Interviewer: The target is the Death on curing protein, or Doc toxin, from Hyphomicrobiales.

Target sequence: MNETPPPRLKPRLKSAPRIRQIFWCNFPKDAQLPEFWKQRPVLVVSKTSKLNGCVTVLPITSKSQPDNHAAYLIKLLPSMQASWVICDYLTTIAVSRLSATDRICRLSQEEFNRVISLMWEYLPHPNH

Starting minibinder: SRFEGVIRESRGIIREAQETQDKEPVLTQLDYLAQQDDEVLVAISSRLADSLDDDATVDEVIAAGEQLIAELEAQ

Computed backbone of the complex, before any changes:
Amino acid sequence: MNETPPPRLKPRLKSAPRIRQIFWCNFPKDAQLPEFWKQRPVLVVSKTSKLNGCVTVLPITSKSQPDNHAAYLIKLLPSMQASWVICDYLTTIAVSRLSATDRICRLSQEEFNRVISLMWEYLPHPNH
Amino acid sequence: SRFEGVIRESRGIIREAQETQDKEPVLTQLDYLAQQDDEVLVAISSRLADSLDDDATVDEVIAAGEQLIAELEAQ
């Protein structure tokens, strides 16, 4: 049975995403709970990104995470409500799913380092 | 030039970064300009952001901000 490939969509960003940056992400419409869905902020965690390629991200939610040990509390802006990076939800998506927010923010280096450390608790470390 | 407002804003951001020794506002400005609807702003700011390593110093980031202004003034 032949399958029709999904469309290649034009990037909405004007330049490639970089680590520590936060963008809106349109999660896939065929998501199944507890997968993320809808448009939500994401944190870029992959070092190599191309405008017409893929990028690995962690989702951000404002929904309270009292029992989620993989959630890391951050502040996106001083006046915004609390948000959590879900550090065990690594997903690689097309950059065309990303769009800029009104304020393009980088997570601070200090918070980013803590997010990456927490993410690694859910990944095996390579043997030395 | 059409960049007069961006130049003025960016000078203020660089001055604040120099006074506080905080590179993040300059990085934020480069990130912001790299997503604007102006091809010249995008080209210049994205290239300058790409030239900075993750551990770039305050001085290196300020130098990138100063280069942004110089290139916009040359337009």

All structures and binding effects discussed here are computed, not measured in a laboratory.

In the first round, does A34L sacrifice binding strength?

Designer: Yes, predicted strength falls sharply. The binder's Ala34, in helix 2, makes a backbone hydrogen bond to the target's Ser15. With leucine, no reliable binding pose emerges. Leucine has the same backbone, so I suspect its branched side chain fits poorly here.

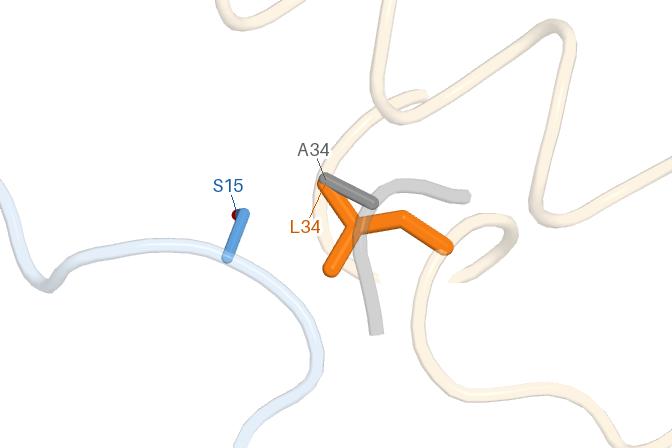
A34L beside the target's Ser15, with the old side chain gray, the new one orange and target residues blue. The close-ups each come from a single predicted structure, whose polar contacts are dashed; the text goes by what most predictions agree on, which may be fewer bonds.

Interviewer: Can you tell me whether L27H, Q35A and D50L together improve or worsen binding?

Designer: They greatly worsen predicted binding. In helix 2, Leu27 lies against the target's Arg106, while Gln35 touches its Leu13 and Ala100 and hydrogen-bonds to its Lys14 and Ser15. Asp50, in helix 3, forms a salt bridge with the target's Arg18. Alanine and leucine cannot supply those polar side-chain bonds, and the pose becomes uncertain, but I can't single out one replacement.

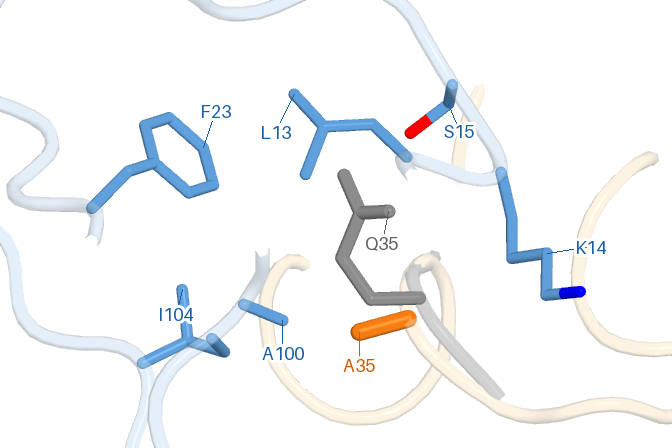
Q35A overlaid on the earlier pose, near the target's Leu13, Lys14, Ser15 and Ala100.

Interviewer: How should E24H rank against the incumbent, the best design so far?

Designer: Far below it in the predictions. Glu24, in helix 2, pairs with the target's positively charged Arg20. Histidine removes the negative charge and adds a ring, either of which might explain why no dependable pose remains.

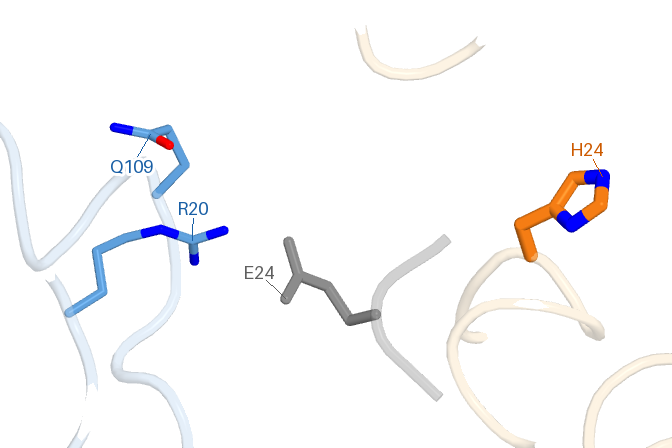
E24H overlaid on the earlier pose, with the target's Arg20 and Gln109.

Interviewer: Would D31S help or hurt the interaction?

Designer: It is predicted to hurt badly. Asp31, in helix 2, hydrogen-bonds to the target's Gln21, rests against its Ile104 and forms a salt bridge with its Arg106. Short, neutral serine cannot replace that bridge, and the binder has no convincing placement.

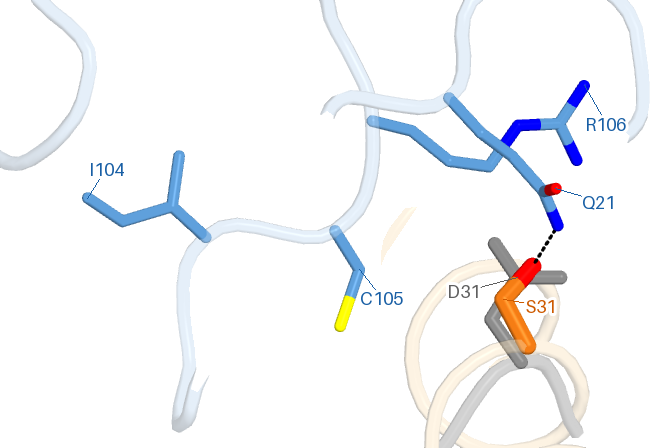
D31S with the target's Gln21, Ile104 and Arg106.

Interviewer: Is the interaction likely to be reinforced by D31L, V42Q and D54Y?

Designer: No, it is likely to be severely undermined. Leucine removes Asp31's charge. The replacements also alter Val42 in helix 3, which touches the target's Lys14, and Asp54 in a loop, which touches its Ile19. Without a trustworthy pose I can't separate their effects, though the previous round makes losing Asp31 a suspect.

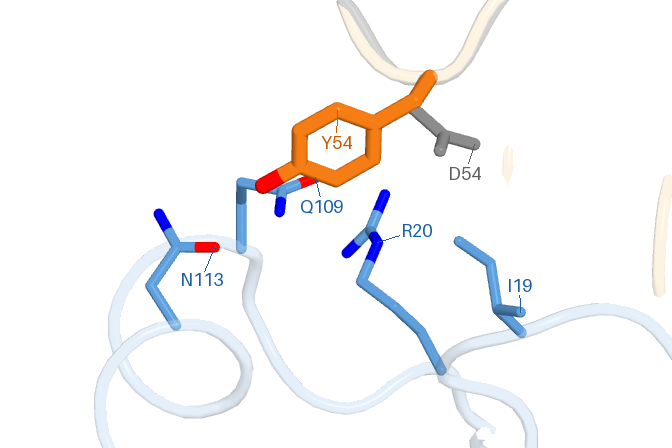
D54Y overlaid on the earlier pose, near the target's Ile19 and Arg20.

Interviewer: Does Y32W cost binding strength?

Designer: No, predicted strength improves, and this becomes the incumbent. Tyr32, in helix 2, only grazes the target's Asp102 and Ile104, and tryptophan only grazes its Cys105. However, the binder's Thr28 and Asp31 now settle against Cys105, while its Ser46 and Ala49 lose contact with the target's Arg18. The larger ring may shift how the binder sits.

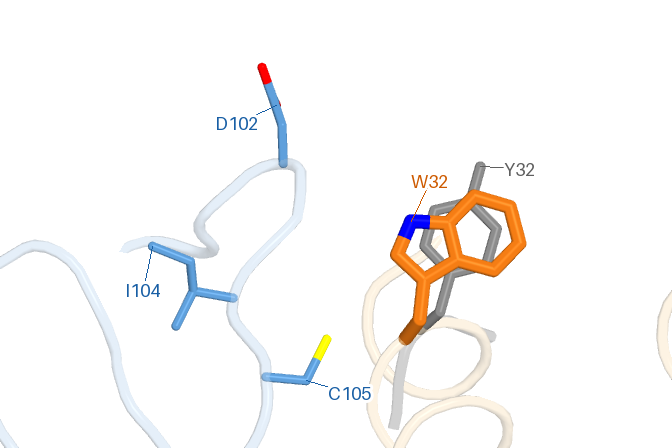
Y32W with the target's Asp102, Ile104 and Cys105.

Interviewer: On this new incumbent, does D31S improve or worsen binding?

Designer: It again greatly worsens predicted binding. Asp31 still bonds to the target's Gln21 and Arg106, and with serine the pose is unreliable. Trp32 apparently cannot compensate.

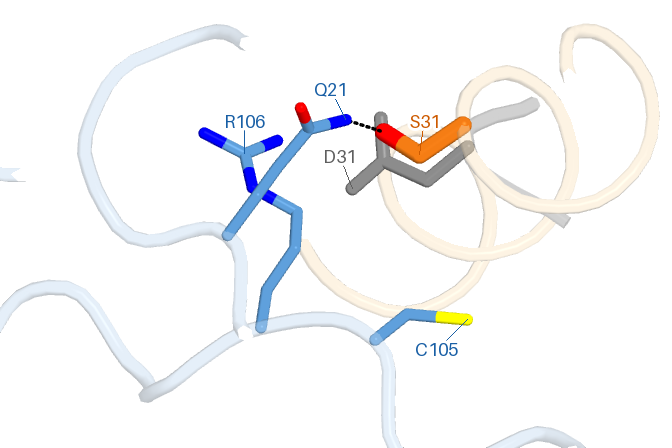
D31S with the target's Gln21, Cys105 and Arg106.

Interviewer: Where should A34M rank against the incumbent?

Designer: Above it in predicted binding, so it is carried forward. Alanine's backbone bond to the target's Ser15 gives way to methionine lying against Ser15 and Arg18. The binder's Glu24 and Asp37 gain packing against the target's Ser108 and Lys14, respectively, although its Asp31 leaves Cys105 and its Gln35 loses a hydrogen bond to Ser15. Flexible, unbranched methionine may fit where leucine could not, though leucine's round preceded Y32W.

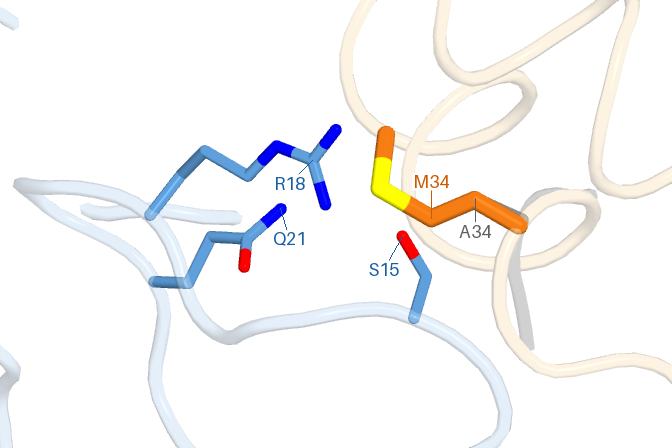
A34M with the target's Ser15, Arg18 and Gln21.

Interviewer: Would S46T help or hurt?

Designer: It hurts predicted binding. Ser46, in helix 3, only brushes the target's Ser15 and Arg18. Threonine gains a hydrogen bond to Ser15, but the packing just gained by the binder's Glu24 and Asp37 disappears. A new bond may not repay losses elsewhere.

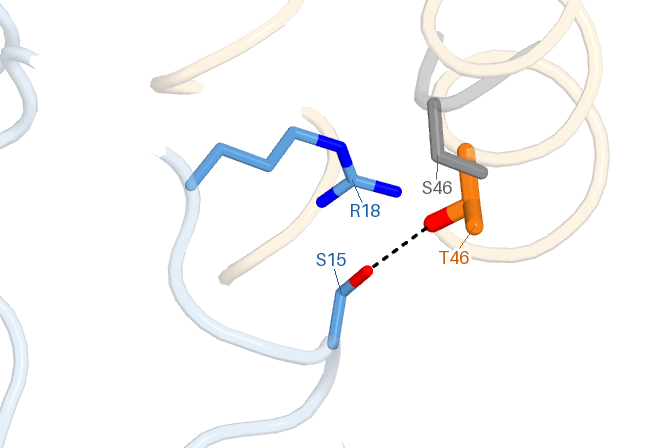
S46T with the target's Ser15 and Arg18.

Interviewer: Is T28V likely to reinforce the interaction?

Designer: No, it likely weakens it. Thr28, in helix 2, rests against the target's Arg103 and Cys105, while valine keeps only Cys105. The binder's Asp37 also loses its packing against the target's Lys14, although Ser46 gains a bond to Ser15. Threonine and valine have similar shapes, so the hydroxyl may suit this polar neighborhood better than a methyl.

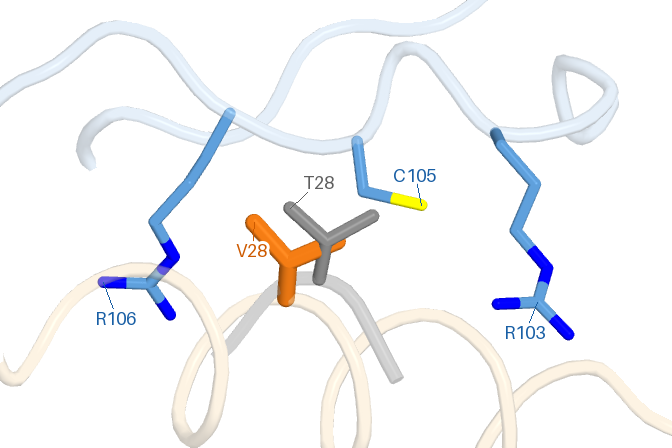
T28V with the target's Arg103, Cys105 and Arg106.

Interviewer: Do E19R, E24D and Q67R together sacrifice strength?

Designer: No, predicted strength rises, making this the incumbent. Binder positions 19, in helix 1, and 67, in helix 4, make no lasting target contact before or after. Position 24 stays acidic but shortens, trading the target's Ser108 for Cys105, while the binder's Leu27 leaves Arg106. These contacts don't clearly explain the gain, and no single replacement can take credit.

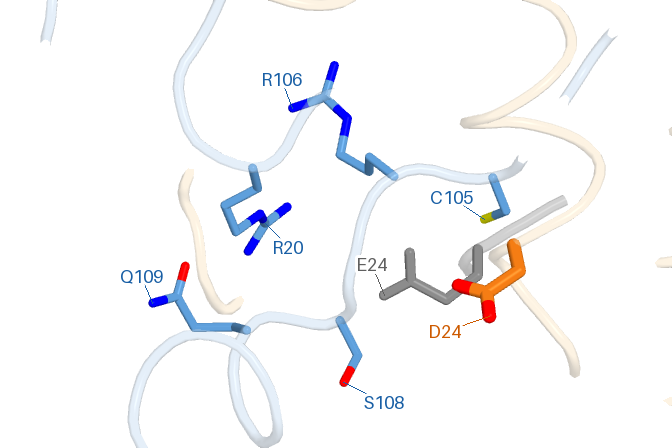
E24D with the target's Cys105, Arg106 and Ser108.

Interviewer: Can you tell me whether Q35V improves or worsens binding?

Designer: Predicted binding is much worse. The binder's Gln35 nestles against the target's Leu13, Ser15 and Ala100 and hydrogen-bonds to the backbone of Lys14 and Ser15. Valine lacks both the reach and the amide, which probably explains why no credible pose is found.

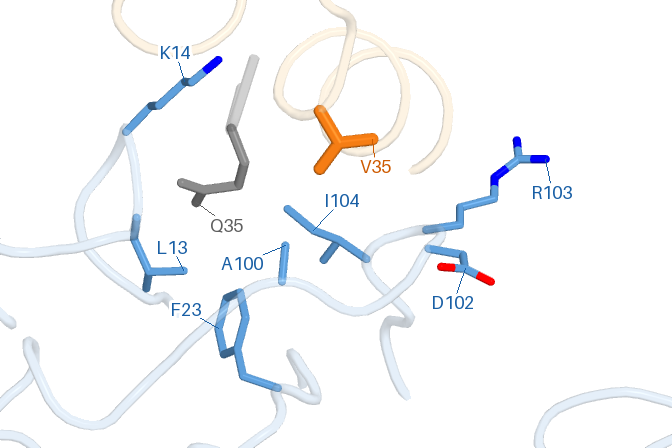
Q35V with the target's Leu13, Lys14 and Ala100.

Interviewer: How should W32G be ranked?

Designer: Far below the incumbent in predicted binding. By now the binder's Trp32 lies against the target's Arg103, whereas glycine only skims Cys105. Arg103 also loses its salt bridge with Glu9, in binder helix 1, and its contact with Thr28, while the binder's Met34 leaves Ser15. New contacts from the binder's Asp31 and Ser46 don't compensate. The ring may hold the arginine in place, and glycine may also loosen the helix.

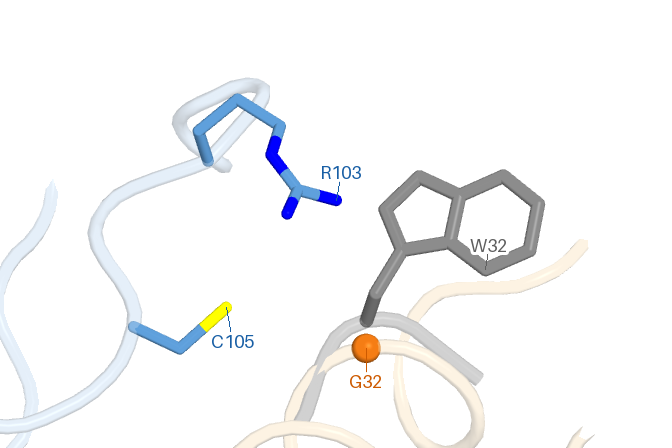
W32G with the target's Arg103 and Cys105.

Interviewer: Would D31Y help or hurt?

Designer: It is expected to hurt severely. Asp31's bonds to the target's Gln21 and Arg106 give way to an uncertain pose. Serine, leucine and tyrosine differ widely in size but are all neutral, which suggests that the charge matters.

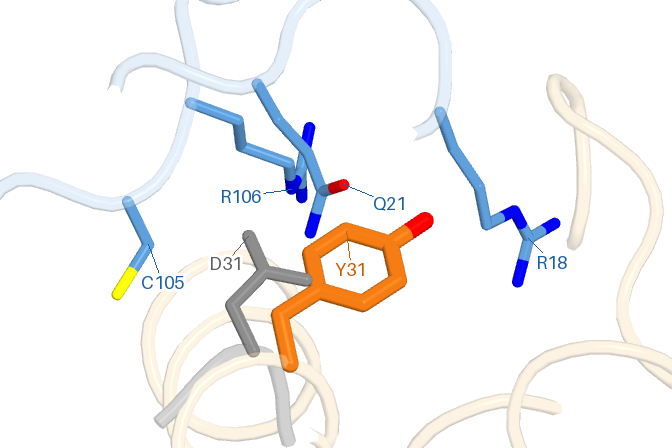
D31Y with the target's Arg18, Gln21 and Arg106.

Interviewer: Are E9A, Q29L and D37N likely to reinforce the interaction?

Designer: No, they are likely to undermine it badly. The binder's Glu9 pairs with the target's Arg103, which Gln29 in helix 2 hardly reaches, and its loop residue Asp37 pairs with the target's Lys14. Neutralizing both acids plausibly explains the lack of a reliable pose, but their separate effects are unknown.

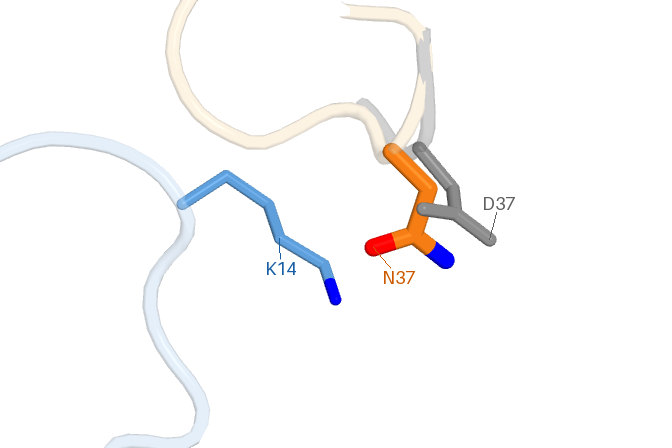
D37N overlaid on the earlier pose, beside the target's Lys14.

Interviewer: Do D24E, Q29R and Q35M give up binding strength?

Designer: Yes, a great deal of predicted strength, with no convincing pose left. Asp24, which touches the target's Cys105, reverts to glutamate. Arginine at 29 puts a positive charge near the target's Arg103, and methionine at 35 cannot reproduce glutamine's bonds to the target backbone. The last fits the valine result, but any could contribute.

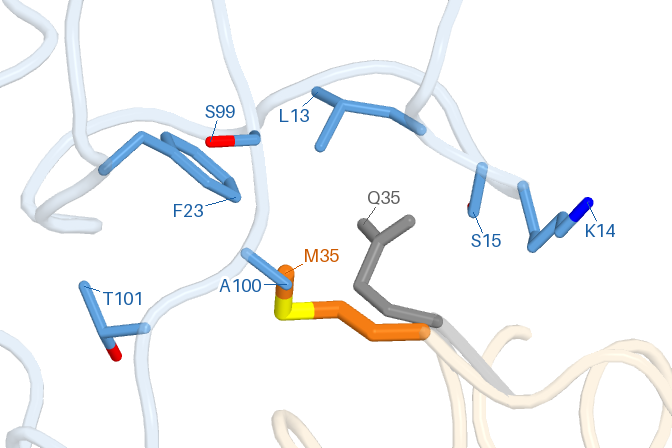
Q35M overlaid on the earlier pose, near the target's Leu13, Lys14, Ser15 and Ala100.

Interviewer: Which design comes out best overall?

Designer: The one carrying E19R, E24D, Y32W, A34M and Q67R. It is predicted to bind far better than the start, with a confidently modelled interface.

Final sequence: SRFEGVIRESRGIIREAQRTQDKDPVLTQLDWLMQQDDEVLVAISSRLADSLDDDATVDEVIAAGERLIAELEAQ

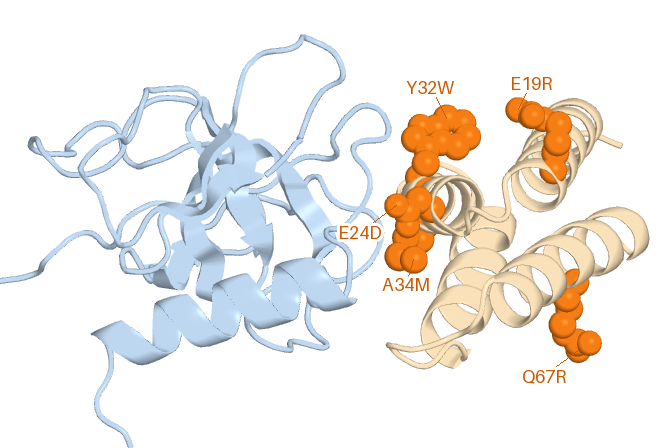
The final complex, with the target pale blue, the binder pale orange and side chains that differ from the start as orange spheres.

Interviewer: What does this target want from a binder?

Designer: The predictions favor an interface centered on helix 2, with acids facing the target's positive residues. Asp31, bonded to the target's Gln21 and Arg106, has the clearest support. The binder's Glu9, Asp37 and Asp50 pair with Arg103, Lys14 and Arg18, respectively, though each is altered only alongside other replacements.

They also favor Gln35 reaching the target's backbone at Lys14 and Ser15, Trp32 and Thr28 against its Arg103, flexible Met34 against its Ser15 and Arg18, and an acid at binder position 24.

They argue against neutralizing Asp31, removing Gln35's amide or stripping away Trp32's ring, and against histidine at 24, valine at 28, leucine at 34 and threonine at 46.